The target is Spore-associated protein A from Actinoplanes.

Target sequence: MAAAAAIATVVVDVAPASAGAYGCAGVAVDSDTITRGGRTLGWLTFYWDSASGDNCAVMVKNGDVLPGRVPMQVAIHQAEAPYRTVQDPGNYTWYAGPVKVDGRNKCVWANGHIDGVGGVIDDHCG

Starting minibinder sequence: MKFELNLEWTNEEDFKKLVELKKSVLEDFKKAGKTEEEGKKFFLELAKELTGIYLTYQHKKRFQ

Folding the sequences together gives this model.
């Protein structure tokens, strides 16, 4: 009875950043790897969910490089009417987000920072 | 380049400046005979630096 549980537990924990687990649905369609001095500080990842028509973004911290709580922000923006912006600024130990806007038939951008270093994903138009 | 840095965060106004900056950079690169891809690369590096400056400043104001 104990042997069956160990394999499933290991597999479930292995890929949280790439699977959209941070509350973003759909498929990761772009990312910006945020670096300082040749070290990766974190990842800004941008999603498209065809079921909802949403774009979604999340900023995930590389805890091996930036341990503890650091200033972080992710934001997502419609680049045309109605120009909605949603943001999540904070001091986080793991990730900022998710942030979502309707992406159907409009261009959407995301940006943010981690520990003062900026990231930008521009011009995803649907 | 005629980009005025405004350290007071307003989501719509500050984002519109980035969109306007992209248009200006691409137009300048086109006039200089450079490719659209070269202009996009230059824009993204500049936008990342400006985003870092703007959002770090606003973060410190919000969470001091």
């Amino acid at each position: 009875m104990a042997a069956a549980a160990a394999i499933a537990t290991v597999v479930v924990d292995v890929a949280p950043a790439s699977a959209g687990a941070y509350g973003c649905a759909g498929v990761a369609v772009d990312s910006d790897t945020i670096t300082r001095g040749g070290r990766t500080l974190g990842w800004l990842t941008f999603y498209w969910d065809s079921a909802s028509g949403d774009n979604c973004a999340v900023m995930v911290k590389n805890g091996d490089v930036l341990p503890g709580r650091v200033p972080m922000q992710v934001a997502i923006h419609q680049a045309e009417a109605p120009y909605r912006t949603v943001q999540d600024p904070g001091n986080y130990t793991w990730y900022a987000g998710p942030v979502k806007v309707d992406g159907r038939n409009k261009c959407v951008w995301a940006n943010g920072h981690i520990d003062g270093v900026g990231g930008v994903i521009d011009d995803h138009c649907g | 380049m005629k980009f005025e840095l405004n350290l007071e965060w307003t989501n719509e106004e500050d984002f519109k400046k980035l969109v306007e900056l992209k248009k200006s950079v691409l137009e300048d690169f086109k006039k200089a005979g450079k490719t659209e891809e070269e202009g996009k690369k230059f824009f993204l590096e500049l936008a990342k630096e400006l985003t870092g400056i703007y959002l770090t400043y606003q973060h410190k104001k919000r969470f001091q």

Every structure and every verdict on binding here comes from computation rather than experimental measurement.

## Trial 1: L55Q

For the L55Q variant, predicted affinity declines sharply. In the starting design, which remains the parent sequence, L55 on helix 2 rests against the target's Q73, G112 and H113. The variant cannot be placed reliably, but a polar amide probably suits this spot less well than a nonpolar side chain.

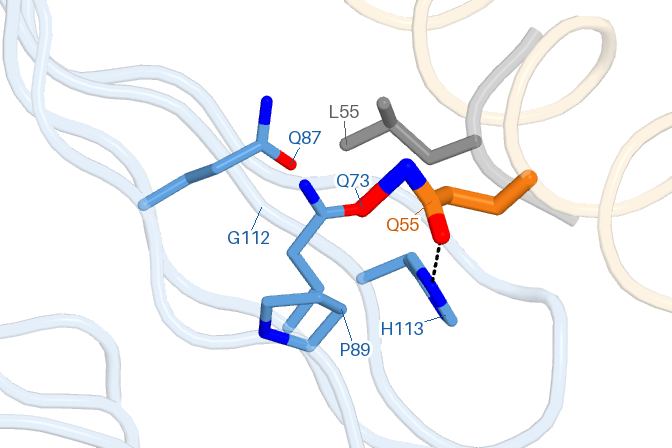
L55Q near target Q73, G112 and H113, with the old side chain gray, the new one orange and target residues blue. Dashes in these pictures mark polar contacts in a single prediction; some don't hold up in repeat predictions, and the text doesn't count them.

## Trial 2: F15S

Modelling places F15S below the parent sequence. F15 on helix 1 lies against the target's H77, A79 and W109. The variant's binding geometry is uncertain, though serine is likely too small and polar to cover this largely aromatic patch.

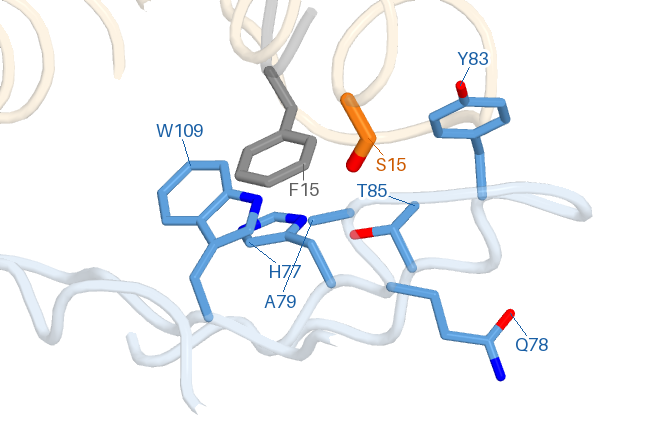
F15S with target H77, A79, Y83 and W109.

## Trial 3: H59F

H59F brings a large loss in predicted binding. H59 on helix 2 contacts the target's P71 and G90 and hydrogen-bonds to N91 and the G90 backbone. No dependable pose emerges for the variant. Phenylalanine keeps a ring but lacks the nitrogens for those bonds, which may explain the loss.

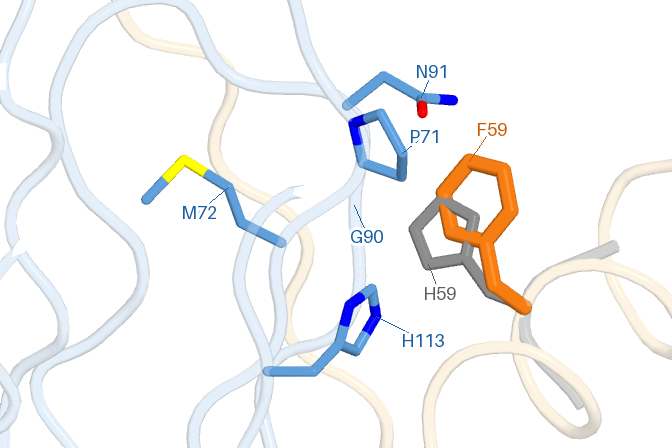
H59F overlaid on the parent's pose, with target P71, G90 and N91.

## Trial 4: V19I/K48Q

Following V19I/K48Q, computed binding is greatly reduced. V19 on helix 1 touches target W109, while K48 on helix 2 forms a salt bridge with target D32 and lies along G119 and V120. Removing that positive charge is a plausible cause, but the variant's placement is unresolved and the two changes cannot be separated.

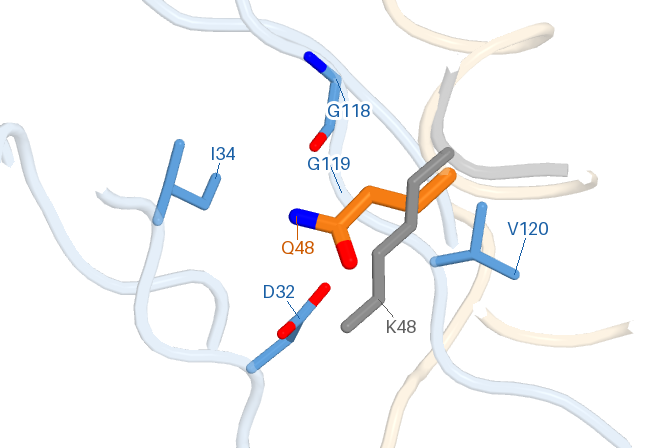
K48Q overlaid on the parent's pose, with target D32, G119 and V120.

## Trial 5: E12A/G52Q

For the E12A/G52Q variant, predicted affinity declines. E12 on helix 1 leans on target Y83, and G52 on helix 2 just grazes target G116 and G118. Alanine may give up the tyrosine contact, or glutamine may crowd a close approach. Without a trustworthy pose, both readings stay open.

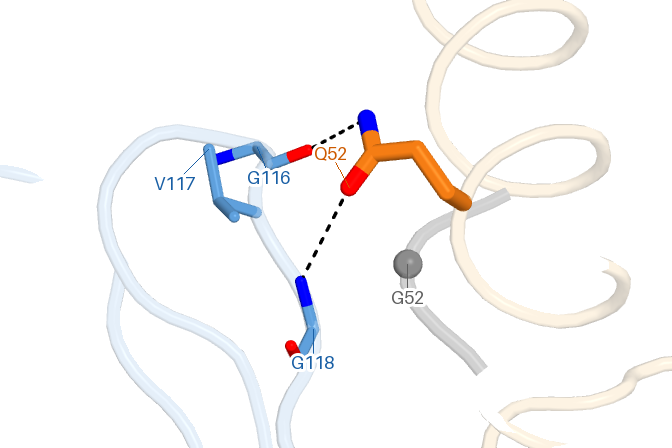
G52Q with target G116, V117 and G118.

## Trial 6: T10S/E12R

Modelling puts T10S/E12R above the parent sequence, and both changes carry forward. Binder position 10, in a loop, makes no lasting target contact as either residue. R12 lies against target Y83, as E12 did. Arginine can pair favorably with an aromatic ring, but the contacts do not show which change helps.

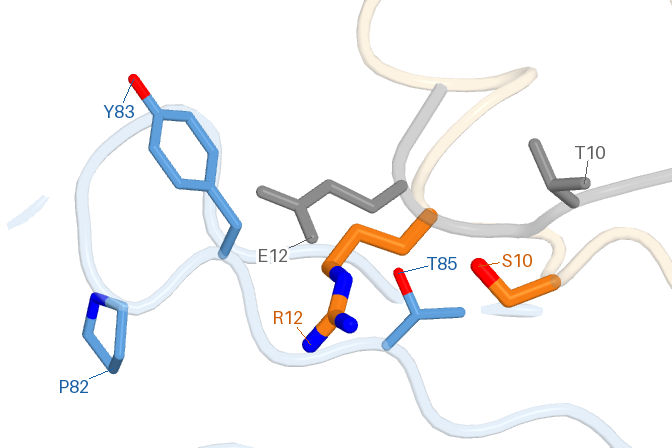
E12R and T10S with target P82, Y83 and T85.

## Trial 7: L55M

L55M yields a gain in predicted binding and joins the parent sequence. Methionine keeps leucine's contacts with the target's Q73, G112 and H113 and also reaches N111. Given the L55Q result, the likely preference is for a flexible nonpolar chain that can settle over the strand backbone at target G112.

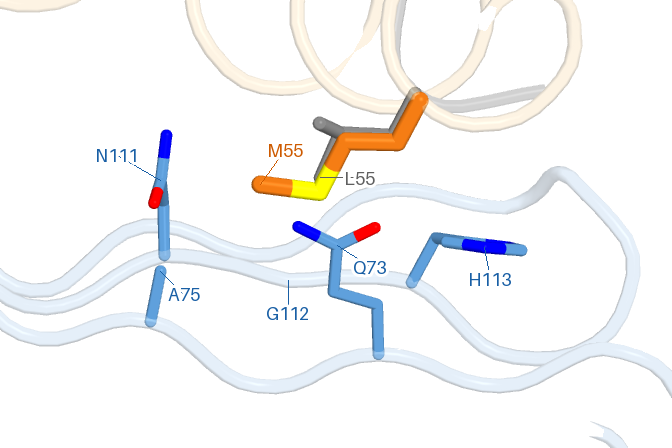
L55M with target Q73, N111, G112 and H113.

## Trial 8: F15L

Following F15L, modelled binding is much weaker. Leucine still meets target H77 and W109 but trades A79 for Y83, and the binder's V19, K22 and F43 all lose contact with W109. Together with F15S, this suggests that the phenyl ring helps seat the surrounding cluster, and that hydrophobicity alone is insufficient.

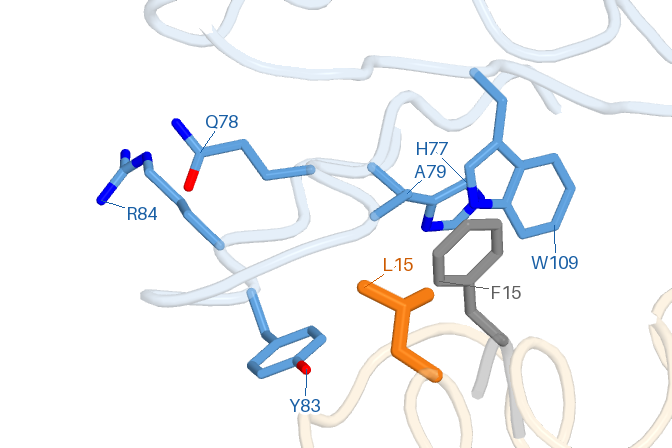
F15L with target H77, A79, Y83 and W109.

## Trial 9: R62D

For the R62D variant, predicted affinity falls steeply. In the parent sequence, R62 near the end of helix 2 rests on target P89 and hydrogen-bonds to Q73 and Q87. The variant has no well-defined placement. Aspartate is probably too short to reach these partners, and its reversed charge may also matter.

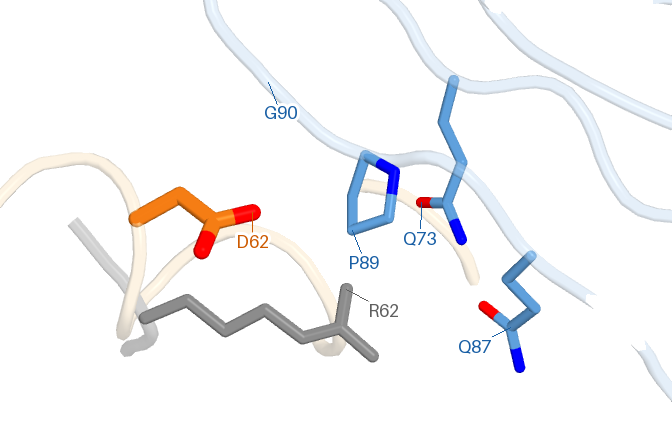
R62D with target Q73, Q87 and P89.

## Trial 10: N11I/K48R

In predicted binding, N11I/K48R ranks above the parent sequence and replaces it. On helix 1, N11's hydrogen bond to target Q87 gives way to isoleucine nestled against H77 and Q87. R48 keeps lysine's salt bridge to target D32 and its contacts with G118, G119 and V120. Either the added nonpolar surface or arginine's broader charged group could be responsible.

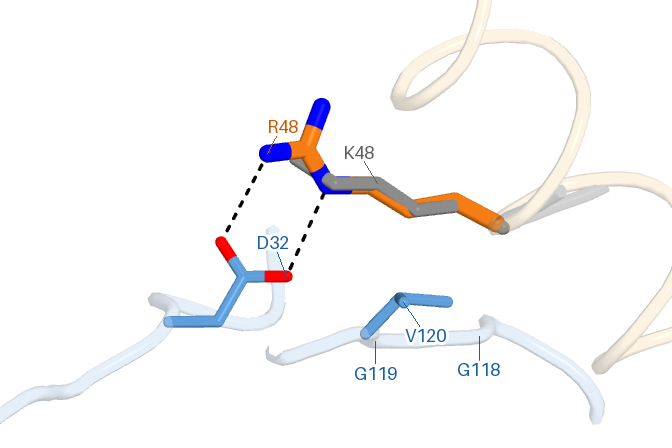
K48R with target D32, G118, G119 and V120.

## Trial 11: R48Y

R48Y causes a large loss in computed binding. R48 pairs with target D32 while stretching along G118, G119 and V120, and where the tyrosine would sit is unclear. A bulky neutral ring cannot form the salt bridge, so a need for positive charge would fit both this result and V19I/K48Q.

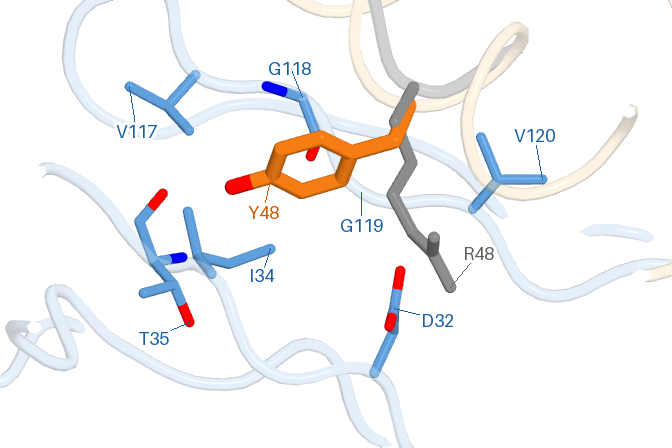
R48Y overlaid on the parent's pose, with target D32, G118, G119 and V120.

## Trial 12: K16M

Following K16M, predicted binding is reduced, so lysine stays. Both side chains lie against target Y83 from helix 1, and the contacts do not explain the difference.

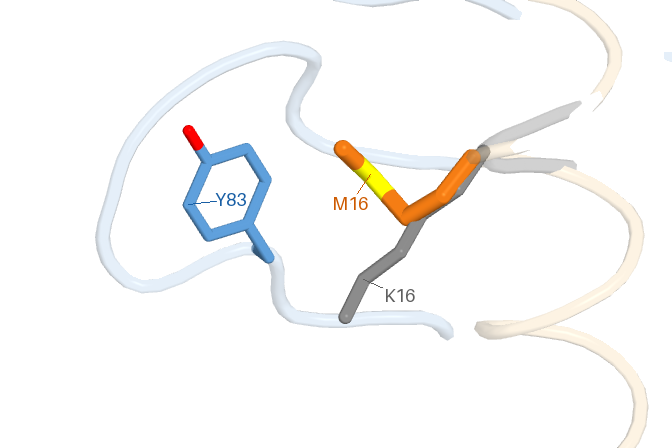
K16M with target Y83.

## Trial 13: R62K

For the R62K variant, predicted affinity holds about steady, and the parent sequence keeps arginine. By this stage R62 contacts only target P89, as does K62. Set beside R62D, this suggests that either long, positively charged side chain serves.

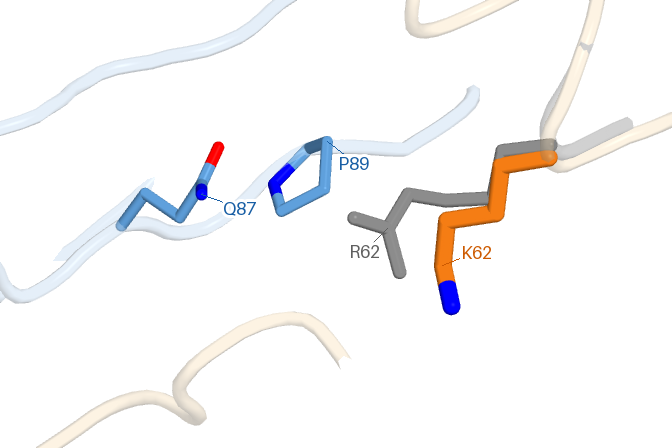
R62K with target Q87 and P89.

## Trial 14: I11L/Q58T

Modelling places I11L/Q58T below the parent sequence. L11 keeps target Q87 but exchanges H77 for T85, while position 58 on helix 2 only brushes target Q73 either way. The binder's L18 gains contact with target W109, but V19 and K22 lose it, and R12 loses a hydrogen bond to the target's Y83 backbone. Helix 1 may be sitting less favorably, though neither change is tested alone.

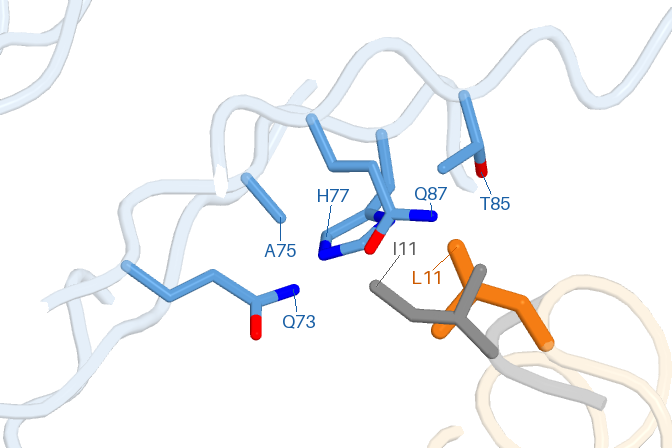
I11L with target H77, T85 and Q87.

## Trial 15: D14Y

D14Y gives a gain in predicted binding and is carried forward. D14 on helix 1 has no persistent target contact, Y14 only skims target N111, and the binder's T51 loses its hydrogen bond to N111. These contacts do not readily explain the gain, although removing a charge near the interface might contribute.

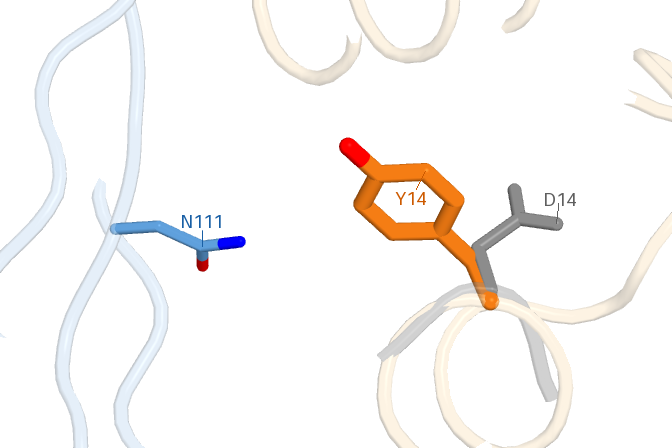
D14Y with target N111.

## Trial 16: T51N

Following T51N, computed binding is essentially unaltered, and threonine stays. T51 on helix 2 sits against target N111 and G112. Asparagine still touches N111 and hydrogen-bonds to it and to the G119 backbone, but it leaves G112, and the binder's R48 loses target V120. The gains and losses may cancel.

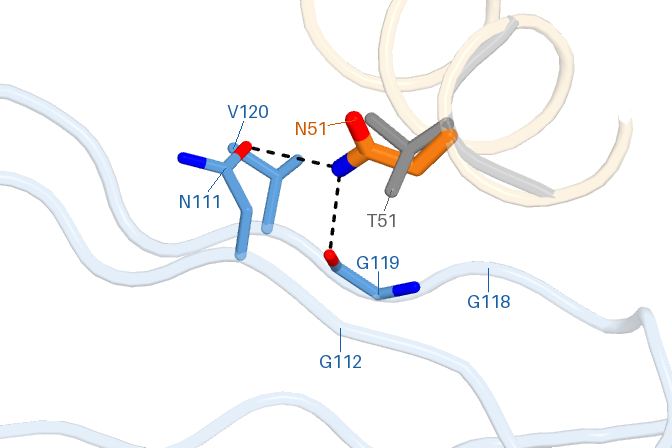
T51N with target N111, G112, G119 and V120.

## The final design

The best design carries T10S/N11I/E12R/D14Y/K48R/L55M. It is predicted to bind far better than the starting design, and its interface is modelled with confidence.

Final sequence: MKFELNLEWSIREYFKKLVELKKSVLEDFKKAGKTEEEGKKFFLELARELTGIYMTYQHKKRFQ

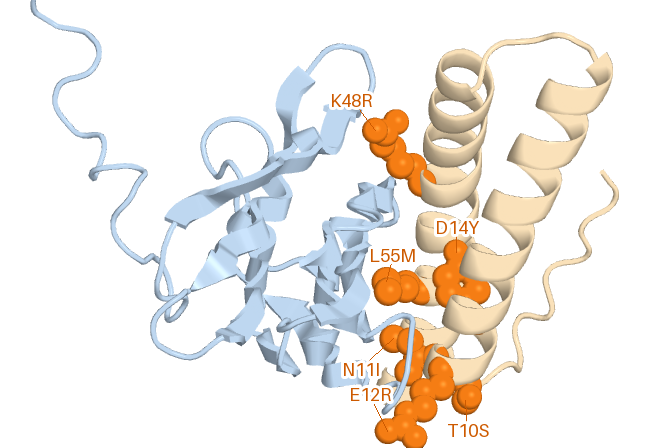
The final complex, with the target pale blue, the binder pale orange and side chains that differ from the start as orange spheres.

## What this target wants

On helix 1, the predictions favor phenylalanine at binder position 15, against the target's H77, A79 and W109. The binder's V19, K22 and helix 2 residue F43 also gather around W109, with K22 forming salt bridges to target D122 and D123. Tyrosine is favored over aspartate at 14 despite little contact. I11, which meets target H77, T85 and Q87, and R12 each arrive with a second change, so their individual value is uncertain.

On helix 2, the predictions favor a long, positively charged side chain at 48 facing target D32, methionine at 55 over target G112, and histidine at 59 hydrogen-bonding to target N91. Position 62 accepts arginine or lysine against target P89, and 51 accepts threonine or asparagine. The binder's L44, A47 and F63 add nonpolar contacts but are untested.

The predictions argue against shrinking F15, placing a polar amide at 55, removing the hydrogen-bonding groups at 59, putting a short acid at 62, or replacing the positive charge with tyrosine at 48 or methionine at 16.